# Reshaping a minibinder against bacterial tRNA-specific adenosine deaminase

The binder covers a surface of bacterial tRNA-specific adenosine deaminase where exposed strands lie between two helices. Hydrophobic side chains fill its middle, while glutamates, arginines and glutamines line its rim.

Target sequence: MADEPTAADLGYMRLALELAAEAGDRGDVPVGAVVVRDGRILGVGFNTREQDHDPTGHAEVVAMREACRQAQRWRLDGASLYVTLEPCPMCAGTVVNTRIARLVYGAHDPKAGAVRSLYQLCEDPRLNHRVEVIGGVLGVECAALLKGFFRAARARARRARAAGIEEPRWRRGDET

The binder has 64 residues, arranged as four strands and two helices.

Starting sequence: MSVIEVPNAVVIRFGNRWIIISKDDDGEVVINYRDIEEFAETASPEERGEALAEILKAVERLRR

All structures and outcomes here come from a prediction model rather than measurement, and real binding may differ. Each variant makes its swaps in the working design, meaning the best binder so far.

## Serine 22 to valine, aspartate 35 to threonine

Q: How does this pair compare with the starting design?

A: It is inferior by the score and is dropped. Before the swaps, binder Ser22 grazes target Ile41, and binder Asp35 forms a salt bridge with target Arg69 despite lying near target Glu66. Threonine cannot supply that charge, which may matter, but the variant cannot be placed reliably on the target.

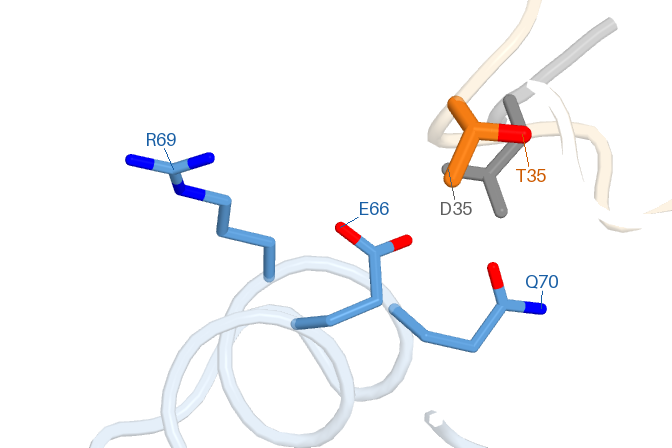
Aspartate 35 to threonine, with the old side chain gray, the new one orange, and target Glu66, Arg69 and Gln70 blue. Each close-up shows one of several predicted models, with close polar atoms joined by dashes; a bond that most other predictions lack is treated as absent in the text.

## Valine 6 to isoleucine, tryptophan 18 to lysine

Q: What comes of these two strand swaps?

A: The variant is far superior by the score and becomes the working design. Binder Val6 rests on target Leu15, and the larger isoleucine also reaches target Gly11 and Tyr12. Binder Trp18 lies against target Leu19, Val44, Phe46 and Glu66, whereas lysine keeps the Val44 contact and forms a salt bridge with Glu66. A hydrocarbon stem with a positive tip plausibly suits this boundary between greasy and acidic surface.

Elsewhere, binder Ala9 and Ser22 engage target Ile41, and binder Asp25 gains a backbone hydrogen bond with target Asp38, though binder Ile4 leaves target Leu19. Neither swap can take sole credit.

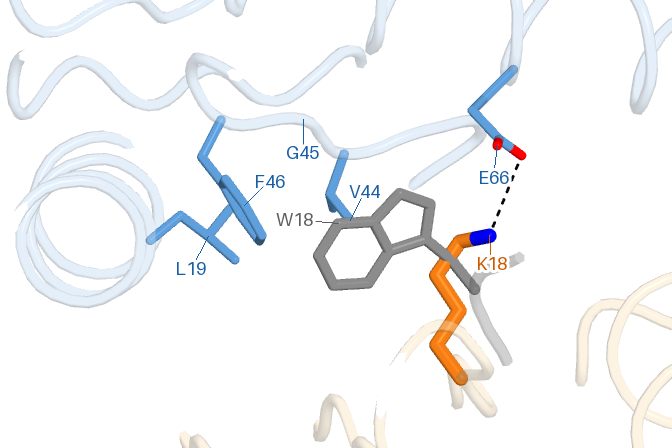
Tryptophan 18 to lysine, beside target Leu19, Val44, Phe46 and Glu66.

## Lysine 23 to tyrosine, aspartate 25 to glutamine

Q: What happens when these two charges are removed?

A: By the score, the result is far inferior. Binder Lys23 only brushes target Gly39, while binder Asp25 hydrogen-bonds to the backbone of target Asp38 and Gly39. The swaps may disturb this edge of the interface, but the model offers no dependable arrangement to confirm it.

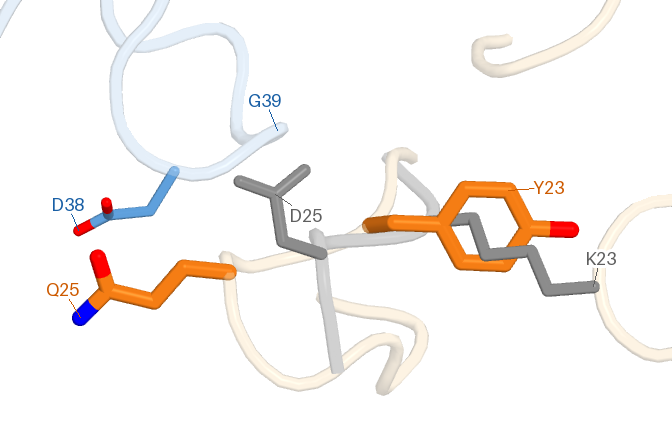
Aspartate 25 to glutamine and lysine 23 to tyrosine, overlaid on the earlier pose near target Asp38 and Gly39.

## Tyrosine 33 to glutamate, arginine 48 to lysine, leucine 56 to isoleucine

Q: How do these three helix swaps fare?

A: Together they are superior by the score, and all are kept. Binder Tyr33 skims target Gln70, and glutamate skims target Arg40 too. Binder positions 48 and 56 make no lasting contact before or after. Binder Asn32 gains a hydrogen bond to target Arg40, so the benefit may be indirect.

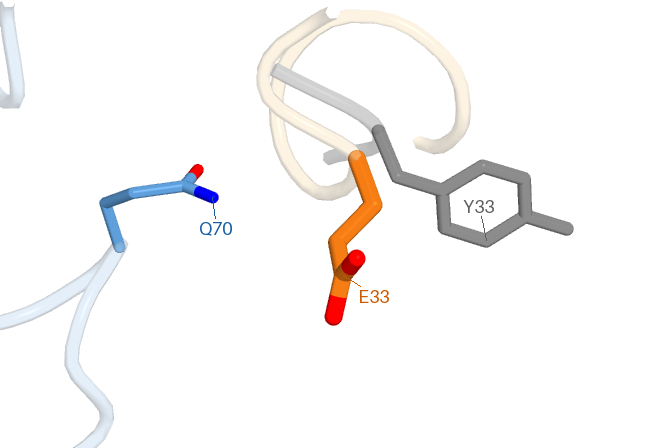
Tyrosine 33 to glutamate, near target Gln70.

## Asparagine 8 to isoleucine, arginine 34 to lysine

Q: What do a hydrophobic loop residue and a different positive side chain bring?

A: This variant is far inferior by the score. Binder Ile8 leans on target Tyr12 but lacks asparagine's hydrogen bond to it. Binder Lys34 keeps arginine's contacts with target Gln70 and Gln72 and adds target Arg69, while binder Ser22 leaves target Arg40. The lost hydrogen bond is one possible cause.

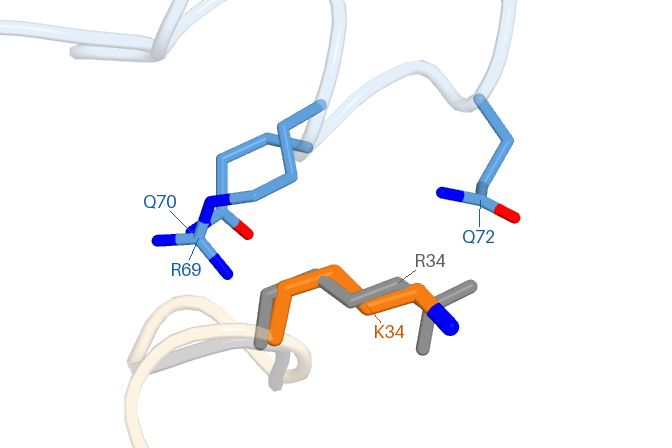
Arginine 34 to lysine, beside target Arg69, Gln70 and Gln72.

## Aspartate 25 to serine, arginine 34 to isoleucine

Q: Where does this pair of uncharged replacements rank?

A: It ranks as far inferior by the score. The swaps alter two contact points, binder Asp25 at target Asp38 and Gly39, and binder Arg34 at target Gln70 and Gln72. The variant's placement is too uncertain to show which matters.

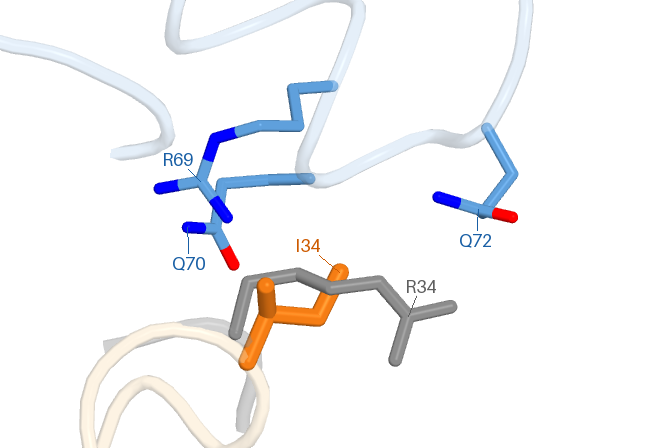
Arginine 34 to isoleucine, with target Arg69, Gln70 and Gln72.

## Arginine 34 to aspartate

Q: What does this charge reversal do by itself?

A: It makes the design far inferior by the score, and no trustworthy complex emerges. Binder Arg34 stretches along target Gln70 and Gln72. Aspartate is probably too short to do likewise, and its charge may also be unsuitable there.

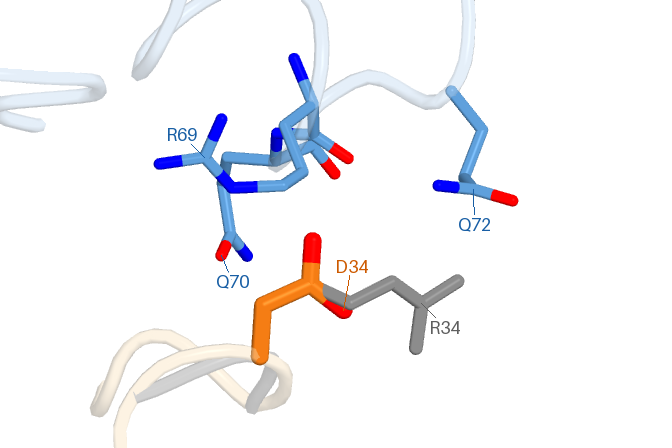
Arginine 34 to aspartate, overlaid on the earlier pose near target Arg69, Gln70 and Gln72.

## Aspartate 25 to leucine

Q: How does the design respond to leucine in this loop?

A: The score is about level, so aspartate stays. Binder Leu25 keeps the backbone hydrogen bond with target Asp38 and removes the neighboring like charge, but only touches target Gly39 instead of bonding to it. These effects may cancel. A bond between backbones needs no particular side chain.

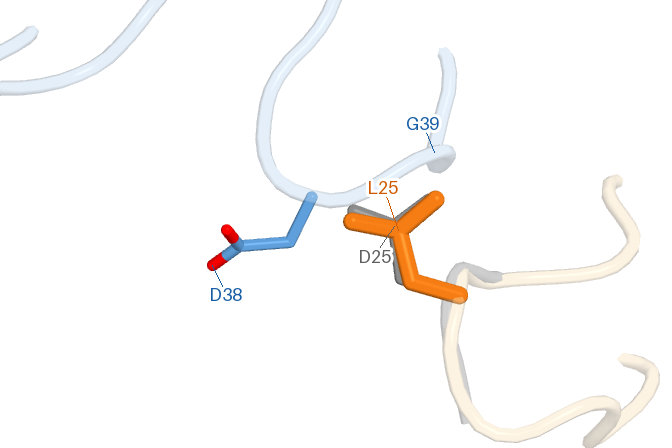
Aspartate 25 to leucine, beside target Asp38 and Gly39.

## Asparagine 16 to glutamate, lysine 18 to glutamate, aspartate 25 to histidine

Q: What follows from two glutamates and a histidine?

A: The trio is far inferior by the score and has no reliable placement. Binder Lys18 pairs with target Glu66, so glutamate there probably turns attraction into repulsion. Changing binder Asn16, near target Arg26, or binder Asp25, at target Asp38, could also contribute.

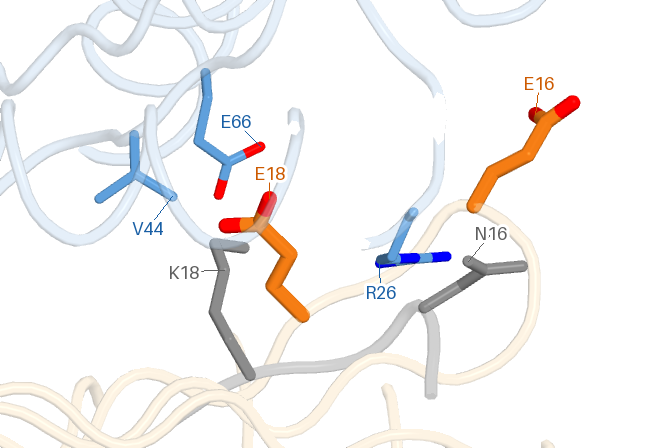
Lysine 18 to glutamate and asparagine 16 to glutamate, with target Arg26, Val44 and Glu66.

## Arginine 13 to methionine

Q: What is the effect of methionine on the second strand?

A: It is superior by the score and is carried forward. Binder Arg13 lies against target Phe46 and forms a salt bridge with target Glu22, but sits close to target Arg26. Methionine merely grazes Phe46, while binder Asn16 gains a hydrogen bond to Arg26. Relieving the repulsion appears to be worth more than the lost salt bridge.

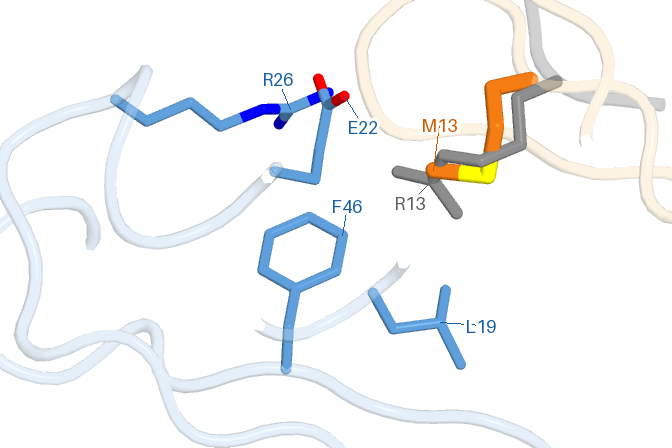
Arginine 13 to methionine, near target Leu19, Glu22, Arg26 and Phe46.

## Isoleucine 6 to arginine, arginine 34 to glutamine

Q: What if one arginine is added and another removed?

A: The outcome is far inferior by the score. Binder Arg6 gains a salt bridge with target Glu18 but gives up isoleucine's fit against target Gly11 and Tyr12. Binder Gln34 holds target Gln70 while losing target Arg69 and Gln72. The links from binder Asn8 to target Tyr12 and from binder Glu38 to target Arg69 also vanish. These losses seem to outweigh the new contacts.

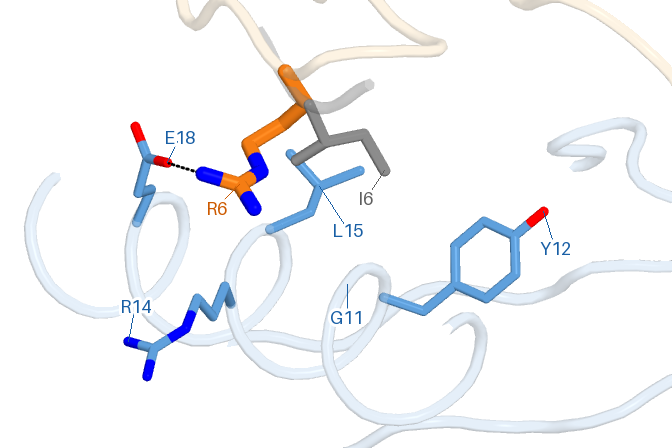
Isoleucine 6 to arginine, beside target Gly11, Tyr12, Leu15 and Glu18.

## Serine 2 to arginine, isoleucine 36 to leucine

Q: How do these strand and helix swaps perform together?

A: The score rates them superior, and both join the working design. Binder Ser2 has no stable partner, whereas arginine forms salt bridges with target Glu18 and Glu22, a helical turn apart. Binder position 36 has no consistent contact either way. The bridges are the likelier explanation, though neither swap is tested alone.

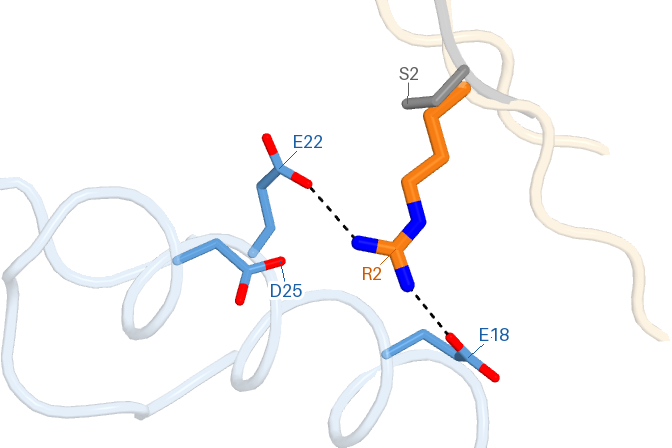
Serine 2 to arginine, with target Glu18, Glu22 and Asp25.

## Asparagine 8 to aspartate, valine 30 to methionine, arginine 34 to phenylalanine

Q: What results from changing these three interface positions?

A: The variant is inferior by the score. Binder Asp8 loses the hydrogen bond to target Tyr12, and binder Met30 meets target Arg40 as valine does. Binder Phe34 still covers target Arg69, Gln70 and Gln72, but without the backbone hydrogen bond to Gln70. The missing polar links may explain the decline.

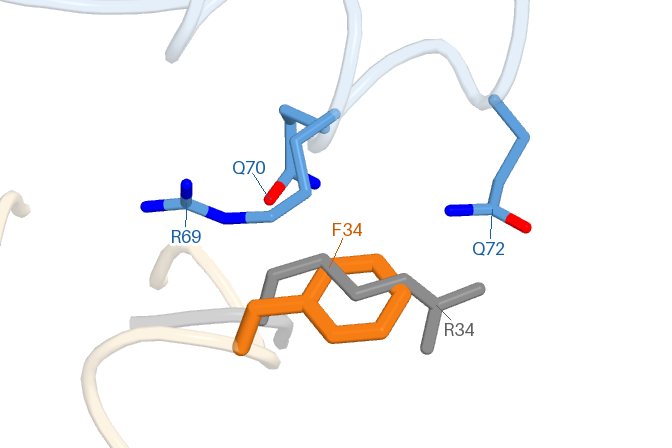
Arginine 34 to phenylalanine, near target Arg69, Gln70 and Gln72.

## Isoleucine 31 to glutamine, asparagine 32 to phenylalanine

Q: How do these neighboring swaps turn out?

A: They are far inferior by the score. Binder Asn32 hydrogen-bonds to target Arg40 and to the backbone of target Ile41 and Leu42. Phenylalanine rests on target Leu42 and Gln70, but its ring cannot make those bonds, which is probably costly. Binder position 31 loses only a faint touch on target Arg40.

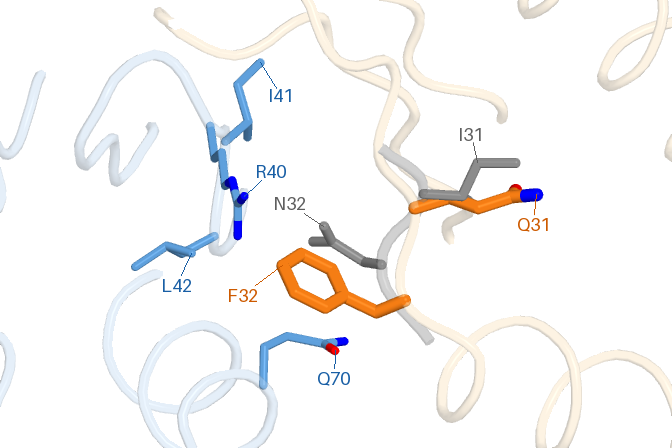
Asparagine 32 to phenylalanine and isoleucine 31 to glutamine, with target Arg40, Ile41, Leu42 and Gln70.

## Arginine 34 to alanine

Q: What happens with a methyl side chain here?

A: Alanine is inferior by the score. Binder Arg34 lies across target Arg69, Gln70 and Gln72, while alanine hardly reaches the first two and loses the backbone hydrogen bond to Gln70. The long side chain may help hold the backbone in position.

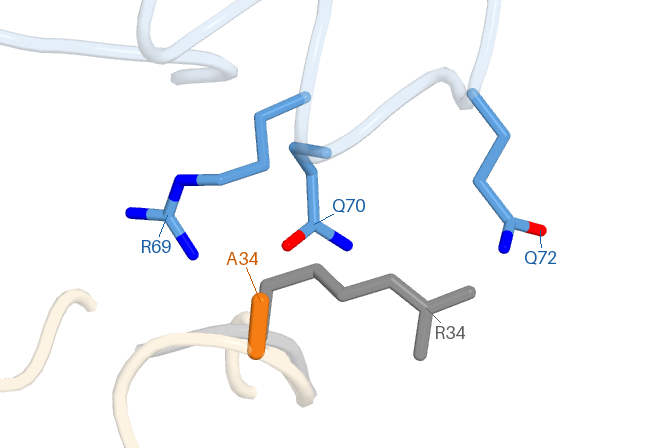
Arginine 34 to alanine, beside target Arg69, Gln70 and Gln72.

## Arginine 34 to proline

Q: And with proline at the same position?

A: By the score it is far inferior. Binder Pro34 contacts target Glu66 in place of target Arg69, Gln70 and Gln72. Proline has no backbone amide hydrogen and restricts the chain's shape, either of which could explain losing the bond to Gln70.

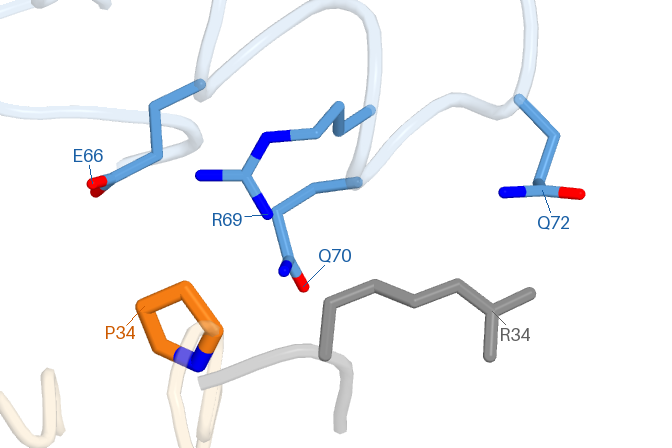
Arginine 34 to proline, with target Glu66, Arg69, Gln70 and Gln72.

## Glycine 49 to arginine

Q: What does an arginine on the second helix do?

A: The score is essentially unchanged, and the swap is not kept. Neither residue at binder position 49 has a persistent contact with the target.

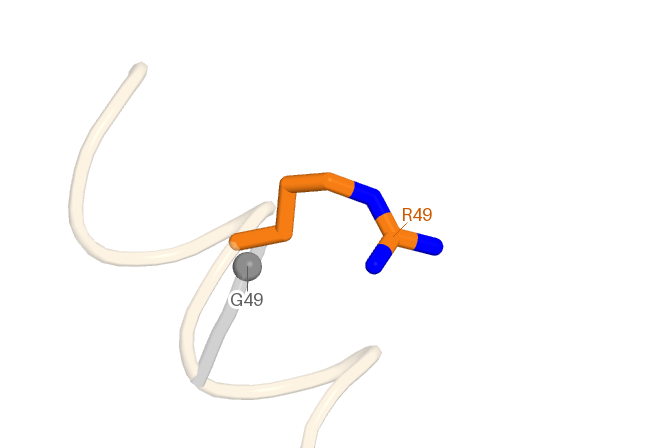
Glycine 49 to arginine, with no target residue close enough to draw.

## Aspartate 26 to glycine, glycine 49 to arginine

Q: How does that arginine fare alongside a loop glycine?

A: The pair roughly ties with the working design by the score and is set aside. Neither binder position engages the target steadily, before or after.

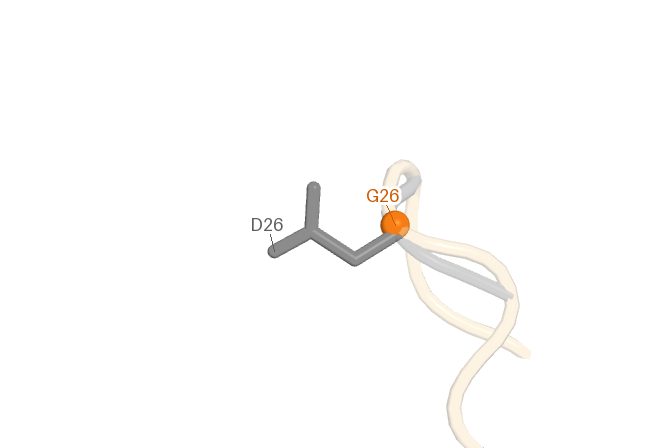
Aspartate 26 to glycine, with no target residue within drawing range.

## Aspartate 24 to glutamate, glutamate 28 to lysine, valine 59 to isoleucine

Q: What difference do these three swaps make?

A: The variant is comparable by the score, so the working design stands. Binder Glu24 forms a salt bridge with target Arg40, which the shorter aspartate only brushes, and binder Arg34 gains a hydrogen bond to target Gln72. Binder positions 28 and 59 remain without steady partners. The contacts do not explain why no benefit follows.

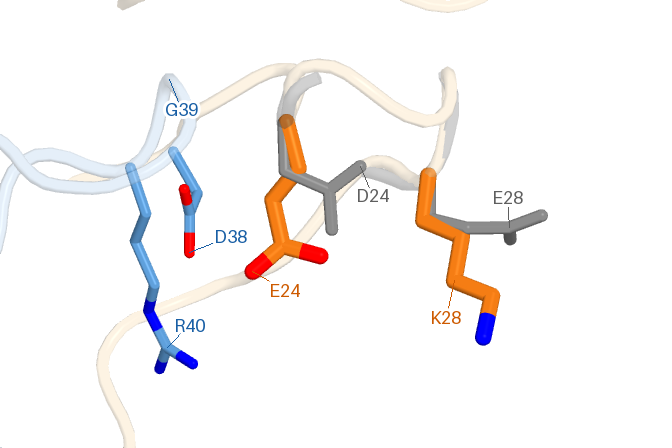
Aspartate 24 to glutamate and glutamate 28 to lysine, with target Asp38, Gly39 and Arg40.

## The resulting design

The best design overall comes from the variant with serine 2 to arginine and isoleucine 36 to leucine. It also carries binder Ile6, Met13, Lys18, Glu33, Lys48 and Ile56. It is far superior to the start by the score, and its interface is predicted with confidence.

Final sequence: MRVIEIPNAVVIMFGNRKIIISKDDDGEVVINERDLEEFAETASPEEKGEALAEIIKAVERLRR

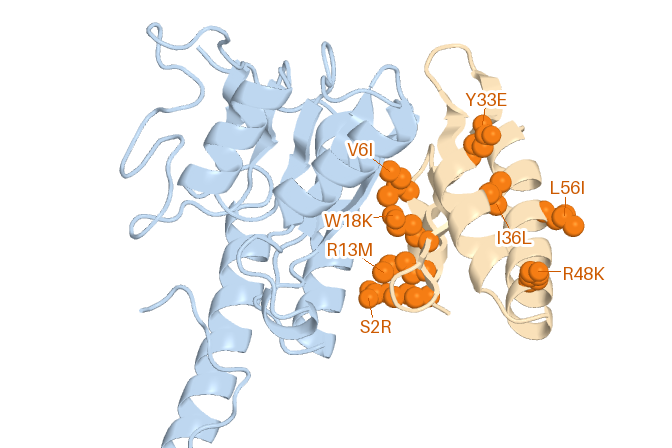
The final complex, with the target pale blue, the binder pale orange, and side chains that differ from the start as orange spheres.

## What this target wants from a binder

At the center, the predictions favor aliphatic side chains: binder Ile4, Ile6 and Val11 around target Leu15, binder Ala9 on target Ile41, and binder Ile20 on target Ile41 and Val44.

At the rim, they favor complementary charges, with binder Arg2 facing target Glu18 and Glu22, binder Lys18 facing target Glu66, and binder Glu38 facing target Arg69. Neighboring charges appear to count too, since neutral methionine is preferred to arginine at binder position 13, near target Arg26.

The favored design also keeps hydrogen bonds from binder Asn8 to target Tyr12, from binder Asn16 to target Arg26, and from binder Ser22 and Asn32 to the target's exposed strand. Binder position 34 does best with arginine lying across target Arg69, Gln70 and Gln72.

The predictions argue most directly against aspartate, proline or alanine at binder position 34. With less certainty, because the swaps come in groups, they also disfavor an acid at binder position 18, arginine at 6, and hydrophobic replacements for the asparagines at 8 and 32.